The target is Neurobeachin from Euthyneura, possibly a single domain of the protein.

Target sequence: MSAPEEEASQEDIKTVKGILALKDNDELKFGLLIGLIELQQVSNKDVVDTVLYLLVAGDFDIESNFVIQDPQNVLHMLKLLEACPHTLQAEIWSVFTAMLKKSRRNLHACTDVGLITHALGLLATADEVTSVKLTVATDVLLALSCH

Starting minibinder: SKPLSPKQFEKVIERFMKKFEKFLKLYEKKVAEEDDDDDDDDDDDDDKKLAKKIMKQFSEGLDILQKAHAKRLKKQ

Computed backbone of the complex, before any changes:
């Protein structure tokens, strides 16, 4: 009979492709992606690729397209991380740290939105499962400090 | 998942206190090294603003962590 995915009712928001095709602002796109993560209807690869696509406004490439276009999307990414399992969080932080190291503009964008305070605030509510978040957040803070 | 114990959380705070001390030493070295170049004035001012923001954010974050620690000790 019917598959359990029938409770995810709107086709336009059931896939990454549908979400990215929307003409709404990026905050809504991050919010809908969070919904797919919570419903387990999106792969880790698709989450990472979509977050990066939104951050750099196009196909991410560590050599040719890695500059954050809208710094507010960093804050949307932080909210998304709260919905992610710790392994997915570690994947996102790893790529994001590499982006920060590639461009002083990315360091400024993250500092302007208060990334360090927000990341340390996440640690204030951390549990044992979030030890990966602590390590990745530490690496991000060191990357910011070494530019 | 379960909350960190007060002792575990204290170690998290100690780790970040050490990282903040390391950052302050690197900042002091960077400021001293940039003292001698006049044609970097705009870049120096921007770097000083950036470093001040980073220091402020670290300080605010550490305050949040210490207040959370104190709150956990009251529940114990």
């Amino acid at each position: 009979m019917s598959a359990p995915e029938e409770e995810a009712s709107q086709e336009d928001i059931k896939t990454v492709k549908g979400i990215l095709a929307l003409k709404d602002n990026d905050e809504l796109k991050f919010g809908l992606l969070i919904g797919l993560i919570e419903l387990q209807q999106v792969s880790n690869k698709d989450v990472v690729d979509t977050v990066l696509y939104l951050l750099v406004a196009g196909d991410f490439d560590i050599e040719s397209n890695f500059v954050i276009q809208d710094p507010q999307n960093v804050l949307h990414m932080l909210k998304l991380l709260e919905a992610c399992p710790h392994t997915l969080q570690a994947e996102i932080w790893s790529v994001f740290t590499a982006m920060l190291k590639k461009s002083r503009r990315n360091l400024h964008a993250c500092t302007d939105v208060g990334l360090i305070t927000h990341a340390l605030g996440l640690l204030a509510t951390a549990d044992e499962v979030t030890s990966v978040k602590l390590t990745v957040a530490t690496d991000v803070l060191l990357a910011l400090s070494c530019h | 998942s379960k909350p960190l114990s007060p002792k575990q959380f204290e170690k998290v705070i100690e780790r970040f206190m050490k990282k903040f001390e390391k950052f302050l030493k690197l900042y002091e070295k960077k400021v001293a090294e940039e003292d001698d170049d006049d044609d970097d004035d705009d870049d120096d001012d921007d770097d000083k603003k950036l470093a001040k923001k980073i220091m402020k954010q670290f300080s605010e974050g550490l305050d949040i962590l210490q207040k959370a620690h104190a709150k956990r000790l009251k529940k114990q």

The structures and binding effects described here may be plausible, but all were computed and none was measured.

The first trial, F58L in the binder's second helix, ranked higher than the starting design. Phenylalanine had rested against the target's Ile116, Leu120 and Leu141, whereas leucine kept Ile116 and reached Leu142 in place of the others. A smaller, branched side chain may have fitted this hydrophobic patch more comfortably than a rigid ring. This design became the baseline.

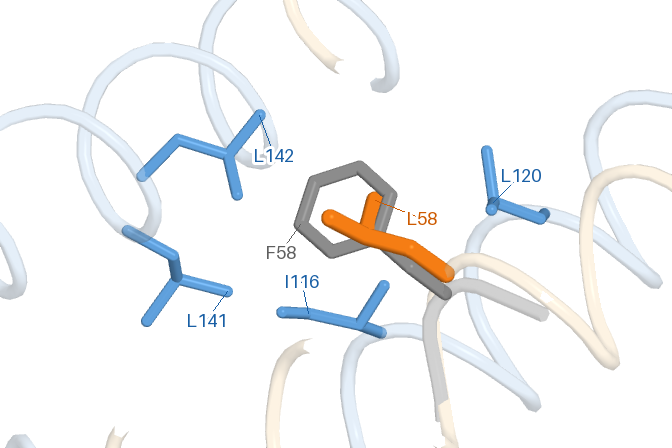
F58L near Ile116, Leu120, Leu141 and Leu142, with the old side chain gray, the new one orange and target residues blue. These views use one predicted model apiece and draw its polar contacts as dashes; the text goes by what most predictions agree on, which may be fewer bonds.

A68N, farther along that helix, had a negative predicted effect. Asparagine met the target's Ala124 just as alanine had, while the binder's Gln57 lost its packing against target Thr117. A polar amide with no hydrogen-bond partner was probably a poor match for a methyl group.

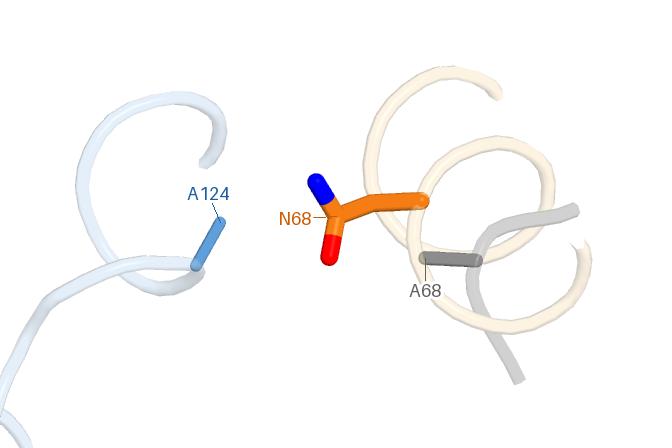
A68N beside the target's Ala124.

With L65F, the design ranked far lower. Both side chains lay against the target's Leu120, Leu123 and Ala124, but the binder's Arg72 lost its hydrogen bond to the Ala124 backbone. The ring may have been too bulky for a space that leucine already filled.

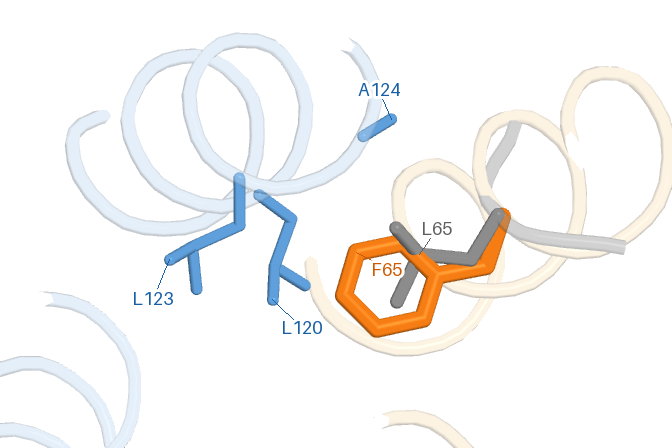
L65F with the target's Leu120, Leu123 and Ala124.

R72V left the ranking essentially unchanged, and the baseline stayed. Valine gave up arginine's hydrogen bond to the backbone of target Ala124 and found no lasting contact of its own. That bond seemed dispensable, so its loss was unlikely to explain the previous result.

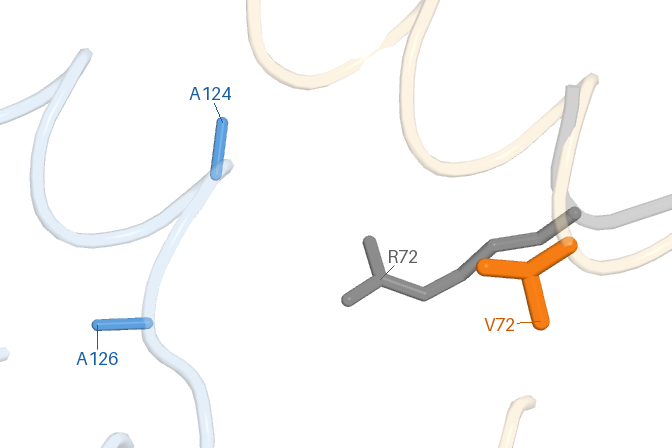
R72V near the target's Ala124 and Ala126.

The predicted effect of A68K was negative. Lysine kept the contact with target Ala124 and added a hydrogen bond to the backbone of Gly121. However, the binder's Leu65 came away from Ala124, and its Gln57 stopped packing against Thr117. Together with A68N, this suggested that a small side chain here let the helix sit closer.

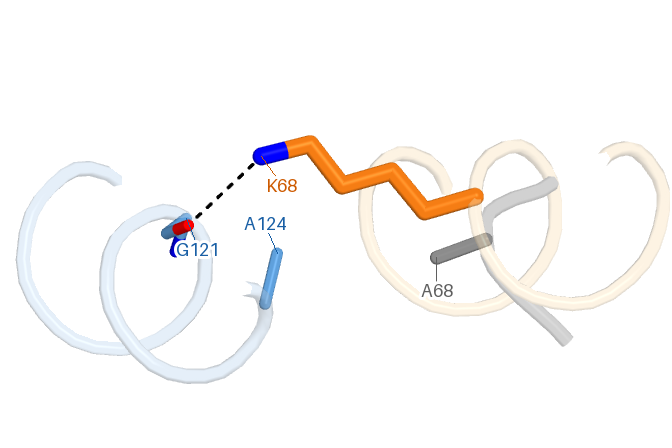
A68K with the target's Gly121 and Ala124.

R72K ranked about level with the baseline and was not kept. Lysine preserved the positive charge but only grazed target Ala124, again showing little dependence on arginine's hydrogen bond.

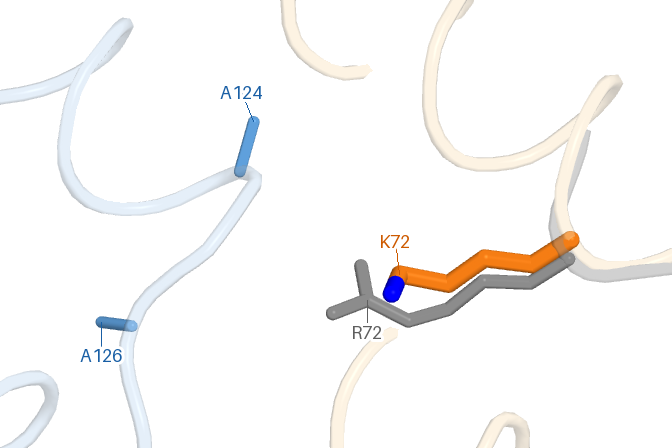
R72K near the target's Ala124 and Ala126.

F16L/Q57N, with a replacement in each helix, ranked lower. At position 16, leucine held on to target Leu120 but lost Thr138. At 57, the shorter asparagine lost glutamine's hydrogen bond to the target's Ile116 backbone and its packing against Gly114. It also bonded to Thr117, which the binder's Glu60 let go. Both replacements reduced reach, and either could have been responsible.

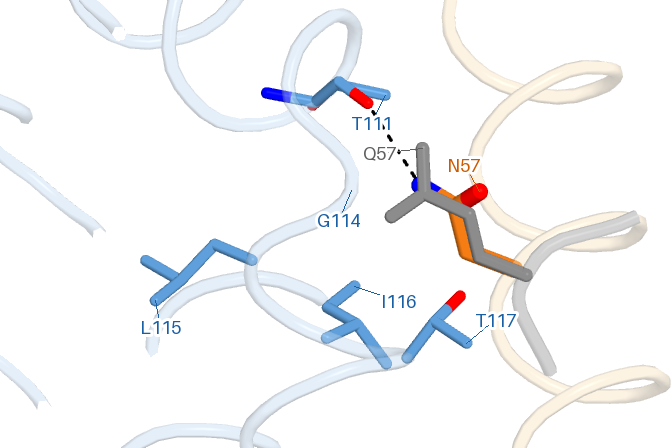
Q57N, from F16L/Q57N, with the target's Thr111 and Gly114 through Thr117.

For L50A/Q57N, the predicted effect was strongly negative. Leu50, in the second helix, had covered the target's Leu107, His108 and Thr111, while alanine merely brushed His108. Asn57 again missed the bond to the target's Ile116 backbone. Lost hydrophobic packing at 50 was a plausible reason for the steeper fall, though neither replacement was tested alone.

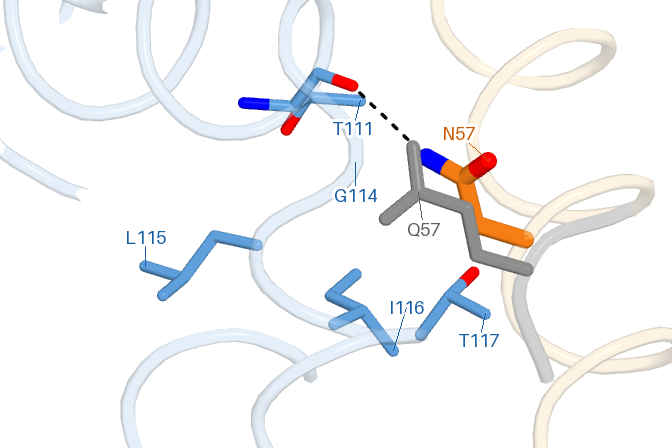
Q57N, from L50A/Q57N, with the target's Thr111 and Gly114 through Thr117.

D47Q/A51M, early in the second helix, ranked higher. Asp47 had formed a salt bridge with target Arg104. Glutamine instead hydrogen-bonded to His147 and to the backbone of Ser145 and Cys146, at the end of the target chain. Met51 lightly touched Ser145 and Cys146, where alanine had made no consistent contact. Elsewhere, binder Ser1 gained a hydrogen bond to target Asp127, and binder Arg15 a salt bridge to Asp139. The credit could not be divided, and both replacements entered the baseline.

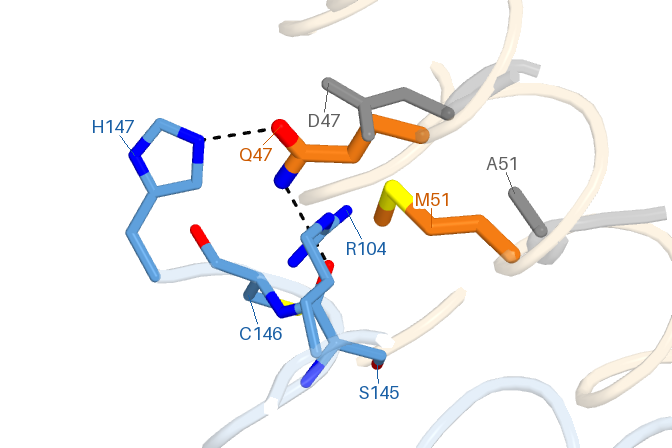
D47Q/A51M with the target's Arg104, Ser145, Cys146 and His147.

G61L, midway along the second helix, ranked far lower. Glycine had only just touched target Leu120, and with leucine the complex could not be modelled reliably. There was probably no room for a large side chain at this point of close approach.

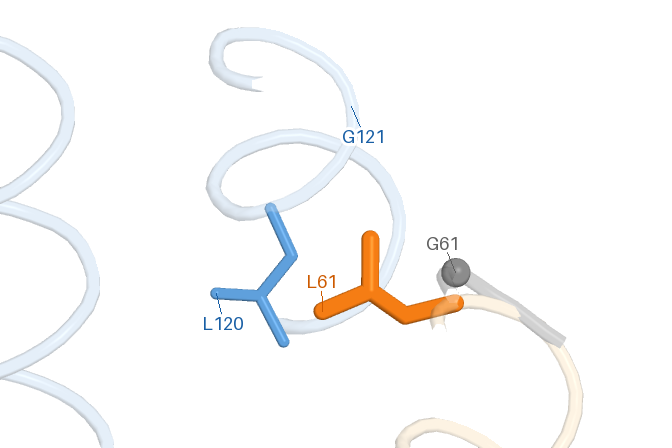
G61L near the target's Leu120 and Gly121.

The predicted effect of K19R, in the first helix, was neutral, so lysine stayed. Either residue formed a salt bridge with target Asp139 and leaned on Leu142. A long side chain with a positive tip apparently served in both forms.

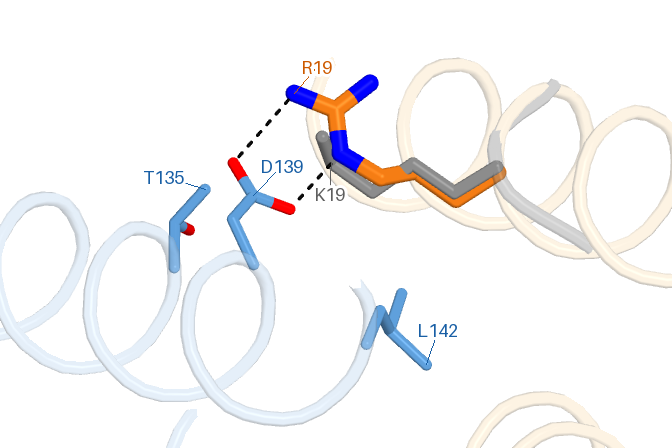
K19R with the target's Thr135, Asp139 and Leu142.

P3F, in the binder's opening loop, made little difference to the ranking and was dropped. Proline had skimmed target Ala126, and phenylalanine settled against Thr125. Extra packing at this edge seemed to count for little.

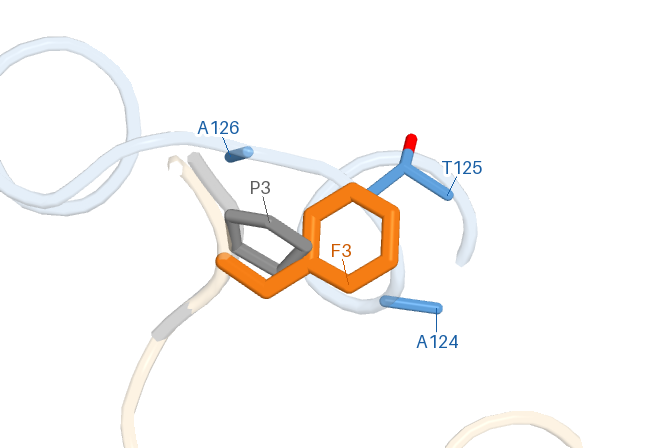
P3F near the target's Ala124, Thr125 and Ala126.

Q47Y ranked lower. Tyrosine lay against the target's Arg104 and His147 but lost glutamine's hydrogen bonds to Ser145, Cys146 and His147, while several distant contacts shifted. An amide, which can both donate and accept hydrogen bonds, probably suited the exposed backbone better than a bulky ring.

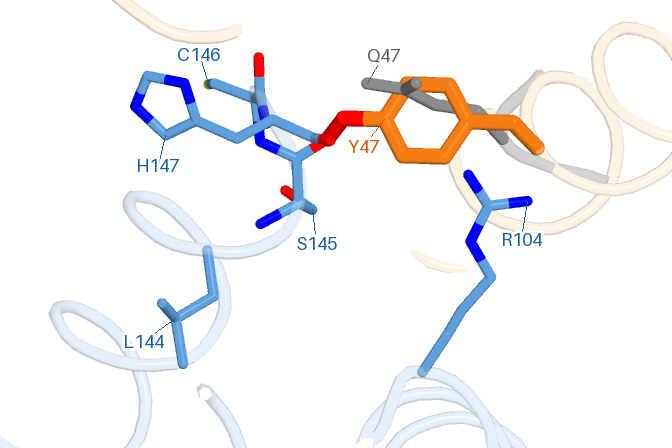
Q47Y with the target's Arg104 and Leu144 through His147.

P3F/Q57F had a negative predicted effect. Phe3 met target Thr125 as before. Phe57 covered the target's Thr111, Gly114 and Thr117, but could not reproduce glutamine's hydrogen bonds to the backbone of Thr111, Leu115 and Ile116. Because P3F alone had been neutral, Q57F was the likely cause.

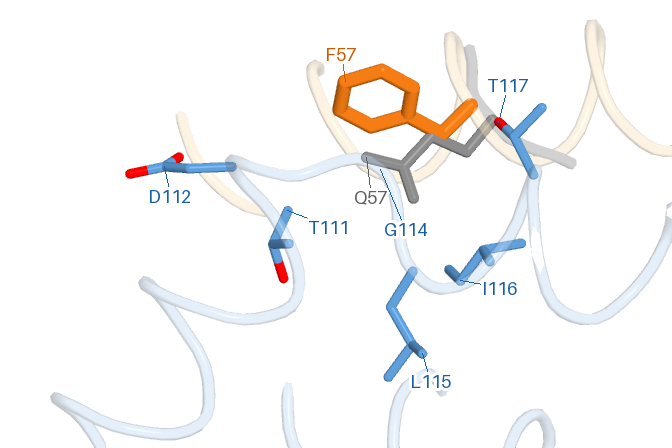
Q57F, from P3F/Q57F, with the target's Thr111, Asp112 and Gly114 through Thr117.

L4M/I64F ranked about the same as the baseline, which was retained. In the opening loop, methionine kept leucine's contact with target Ser131 but lost Glu128. In the second helix, phenylalanine pressed against the target's Gly121 and Ala124, where isoleucine had only grazed Thr117 and Gly121. The replacements may each have been neutral, or may have cancelled out.

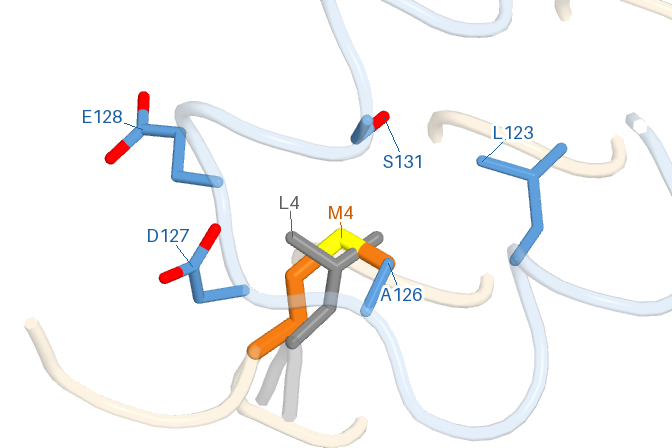
L4M, from L4M/I64F, with the target's Leu123, Ala126, Asp127, Glu128 and Ser131.

L26M, in the first helix, had no appreciable predicted effect and was set aside. Both side chains touched target Cys146, as might be expected of hydrophobic residues so similar in size.

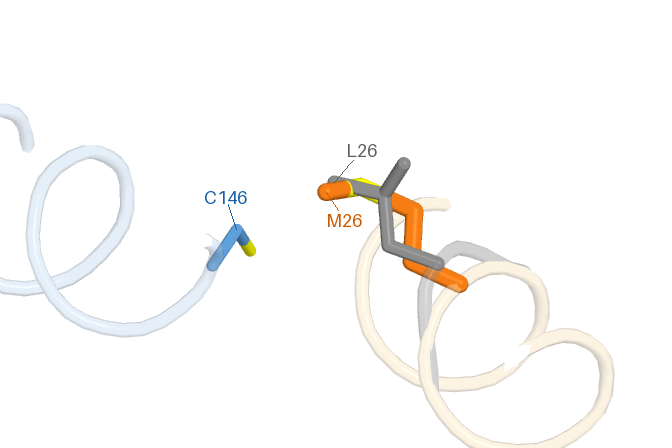
L26M beside the target's Cys146.

The predicted effect of Q47A/L65Y was strongly negative. No reliable binding arrangement emerged, so the new contacts could not be read. Alanine lacked the amide that had bonded to the target's Ser145, Cys146 and His147, while tyrosine put a ring where leucine had fitted against Leu120, Leu123 and Ala124. Crowding would agree with L65F, but either replacement could have contributed.

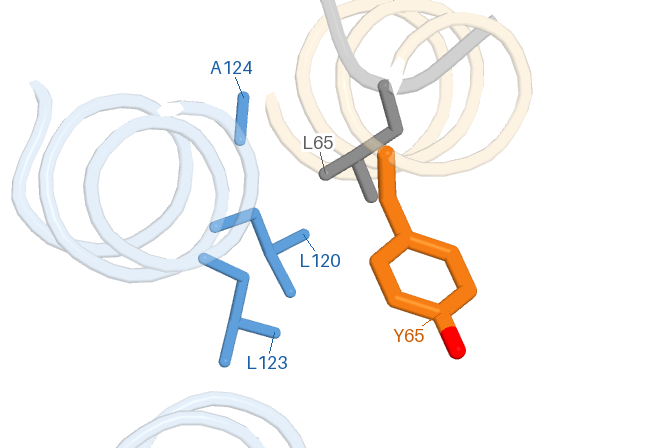
L65Y, from Q47A/L65Y, near the target's Leu120, Leu123 and Ala124.

With E60Y in the second helix, the ranking hardly moved, and glutamate was kept. Tyrosine exchanged a hydrogen bond to target Thr117 for packing against it, while the binder's Gln57 lost its own packing there. Either kind of contact seemed acceptable at 60.

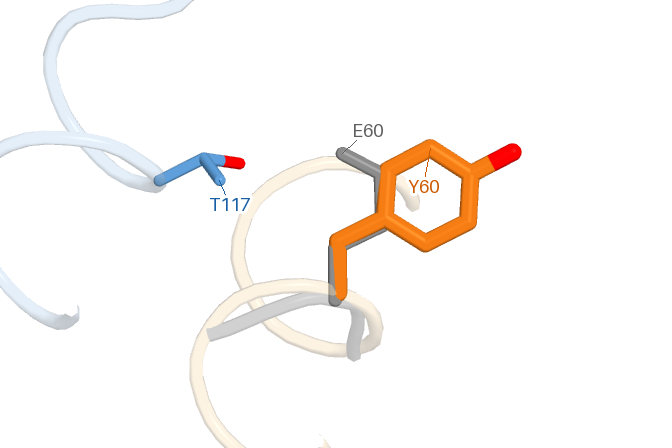
E60Y beside the target's Thr117.

F16Y ranked higher and became the baseline. In the first helix, tyrosine preserved phenylalanine's contacts with the target's Leu120, Leu123, Thr135 and Thr138, and added a hydrogen bond to Thr135. Elsewhere, binder Gln8 lost its bond to target Glu128, and binder Arg15 lost Thr135 and Asp139. A ring with a polar tip probably suited this boundary between leucines and threonines well enough to outweigh those losses.

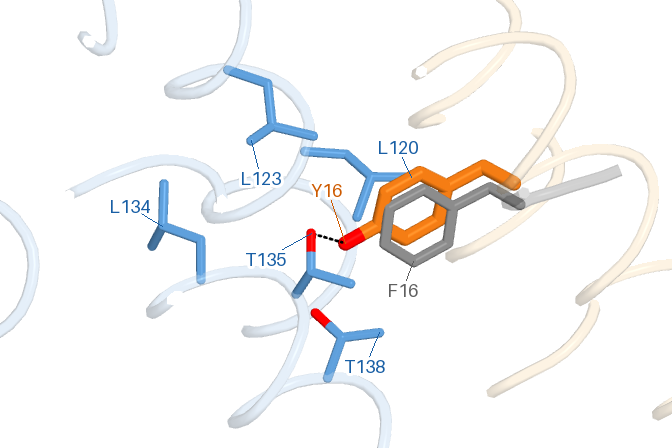
F16Y with the target's Leu120, Leu123, Leu134, Thr135 and Thr138.

The best design overall carried F16Y/D47Q/A51M/F58L. It ranked far higher than the start, and its interface was predicted with confidence.

Final minibinder: SKPLSPKQFEKVIERYMKKFEKFLKLYEKKVAEEDDDDDDDDDDDDQKKLMKKIMKQLSEGLDILQKAHAKRLKKQ

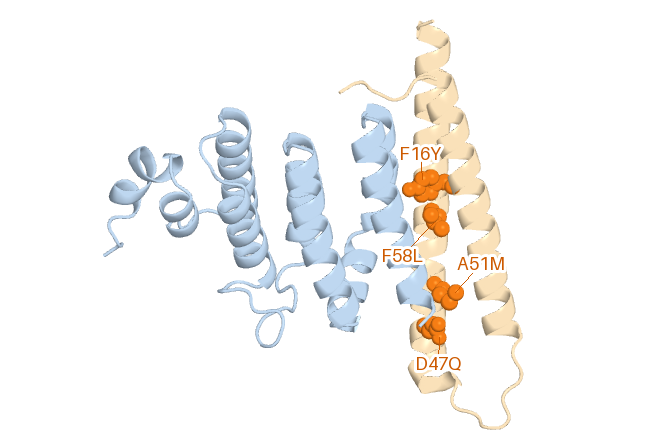
The final complex, with the target pale blue, the binder pale orange and side chains that differ from the start as orange spheres.

For this target, the predictions favored a closely fitted hydrophobic center. That meant binder leucines at 58, against the target's Ile116 and Leu142, and at 65, against Leu120 and Leu123. They probably also favored leucine at 50, over the target's Leu107, His108 and Thr111. Tyrosine at 16 combined packing with a hydrogen bond to target Thr135.

Around that center, the predictions favored glutamines able to reach the target's backbone: Gln57 at Thr111 and Ile116, and Gln47, introduced together with Met51, at Ser145 and Cys146. The binder's Lys19, Asp46 and Lys53 formed modelled salt bridges with the target's Asp139, Arg104 and Asp112, respectively, though their importance was not isolated. Binder positions 3, 26, 60 and 72 tolerated the replacements tried.

The choices to avoid, by these predictions, were larger side chains in place of the binder's Gly61 or Ala68, and aromatic rings at 47, 57, 58 or 65. Shortening the side chains at 16, 50 and 57 also looked unfavorable, although that evidence came only from paired replacements.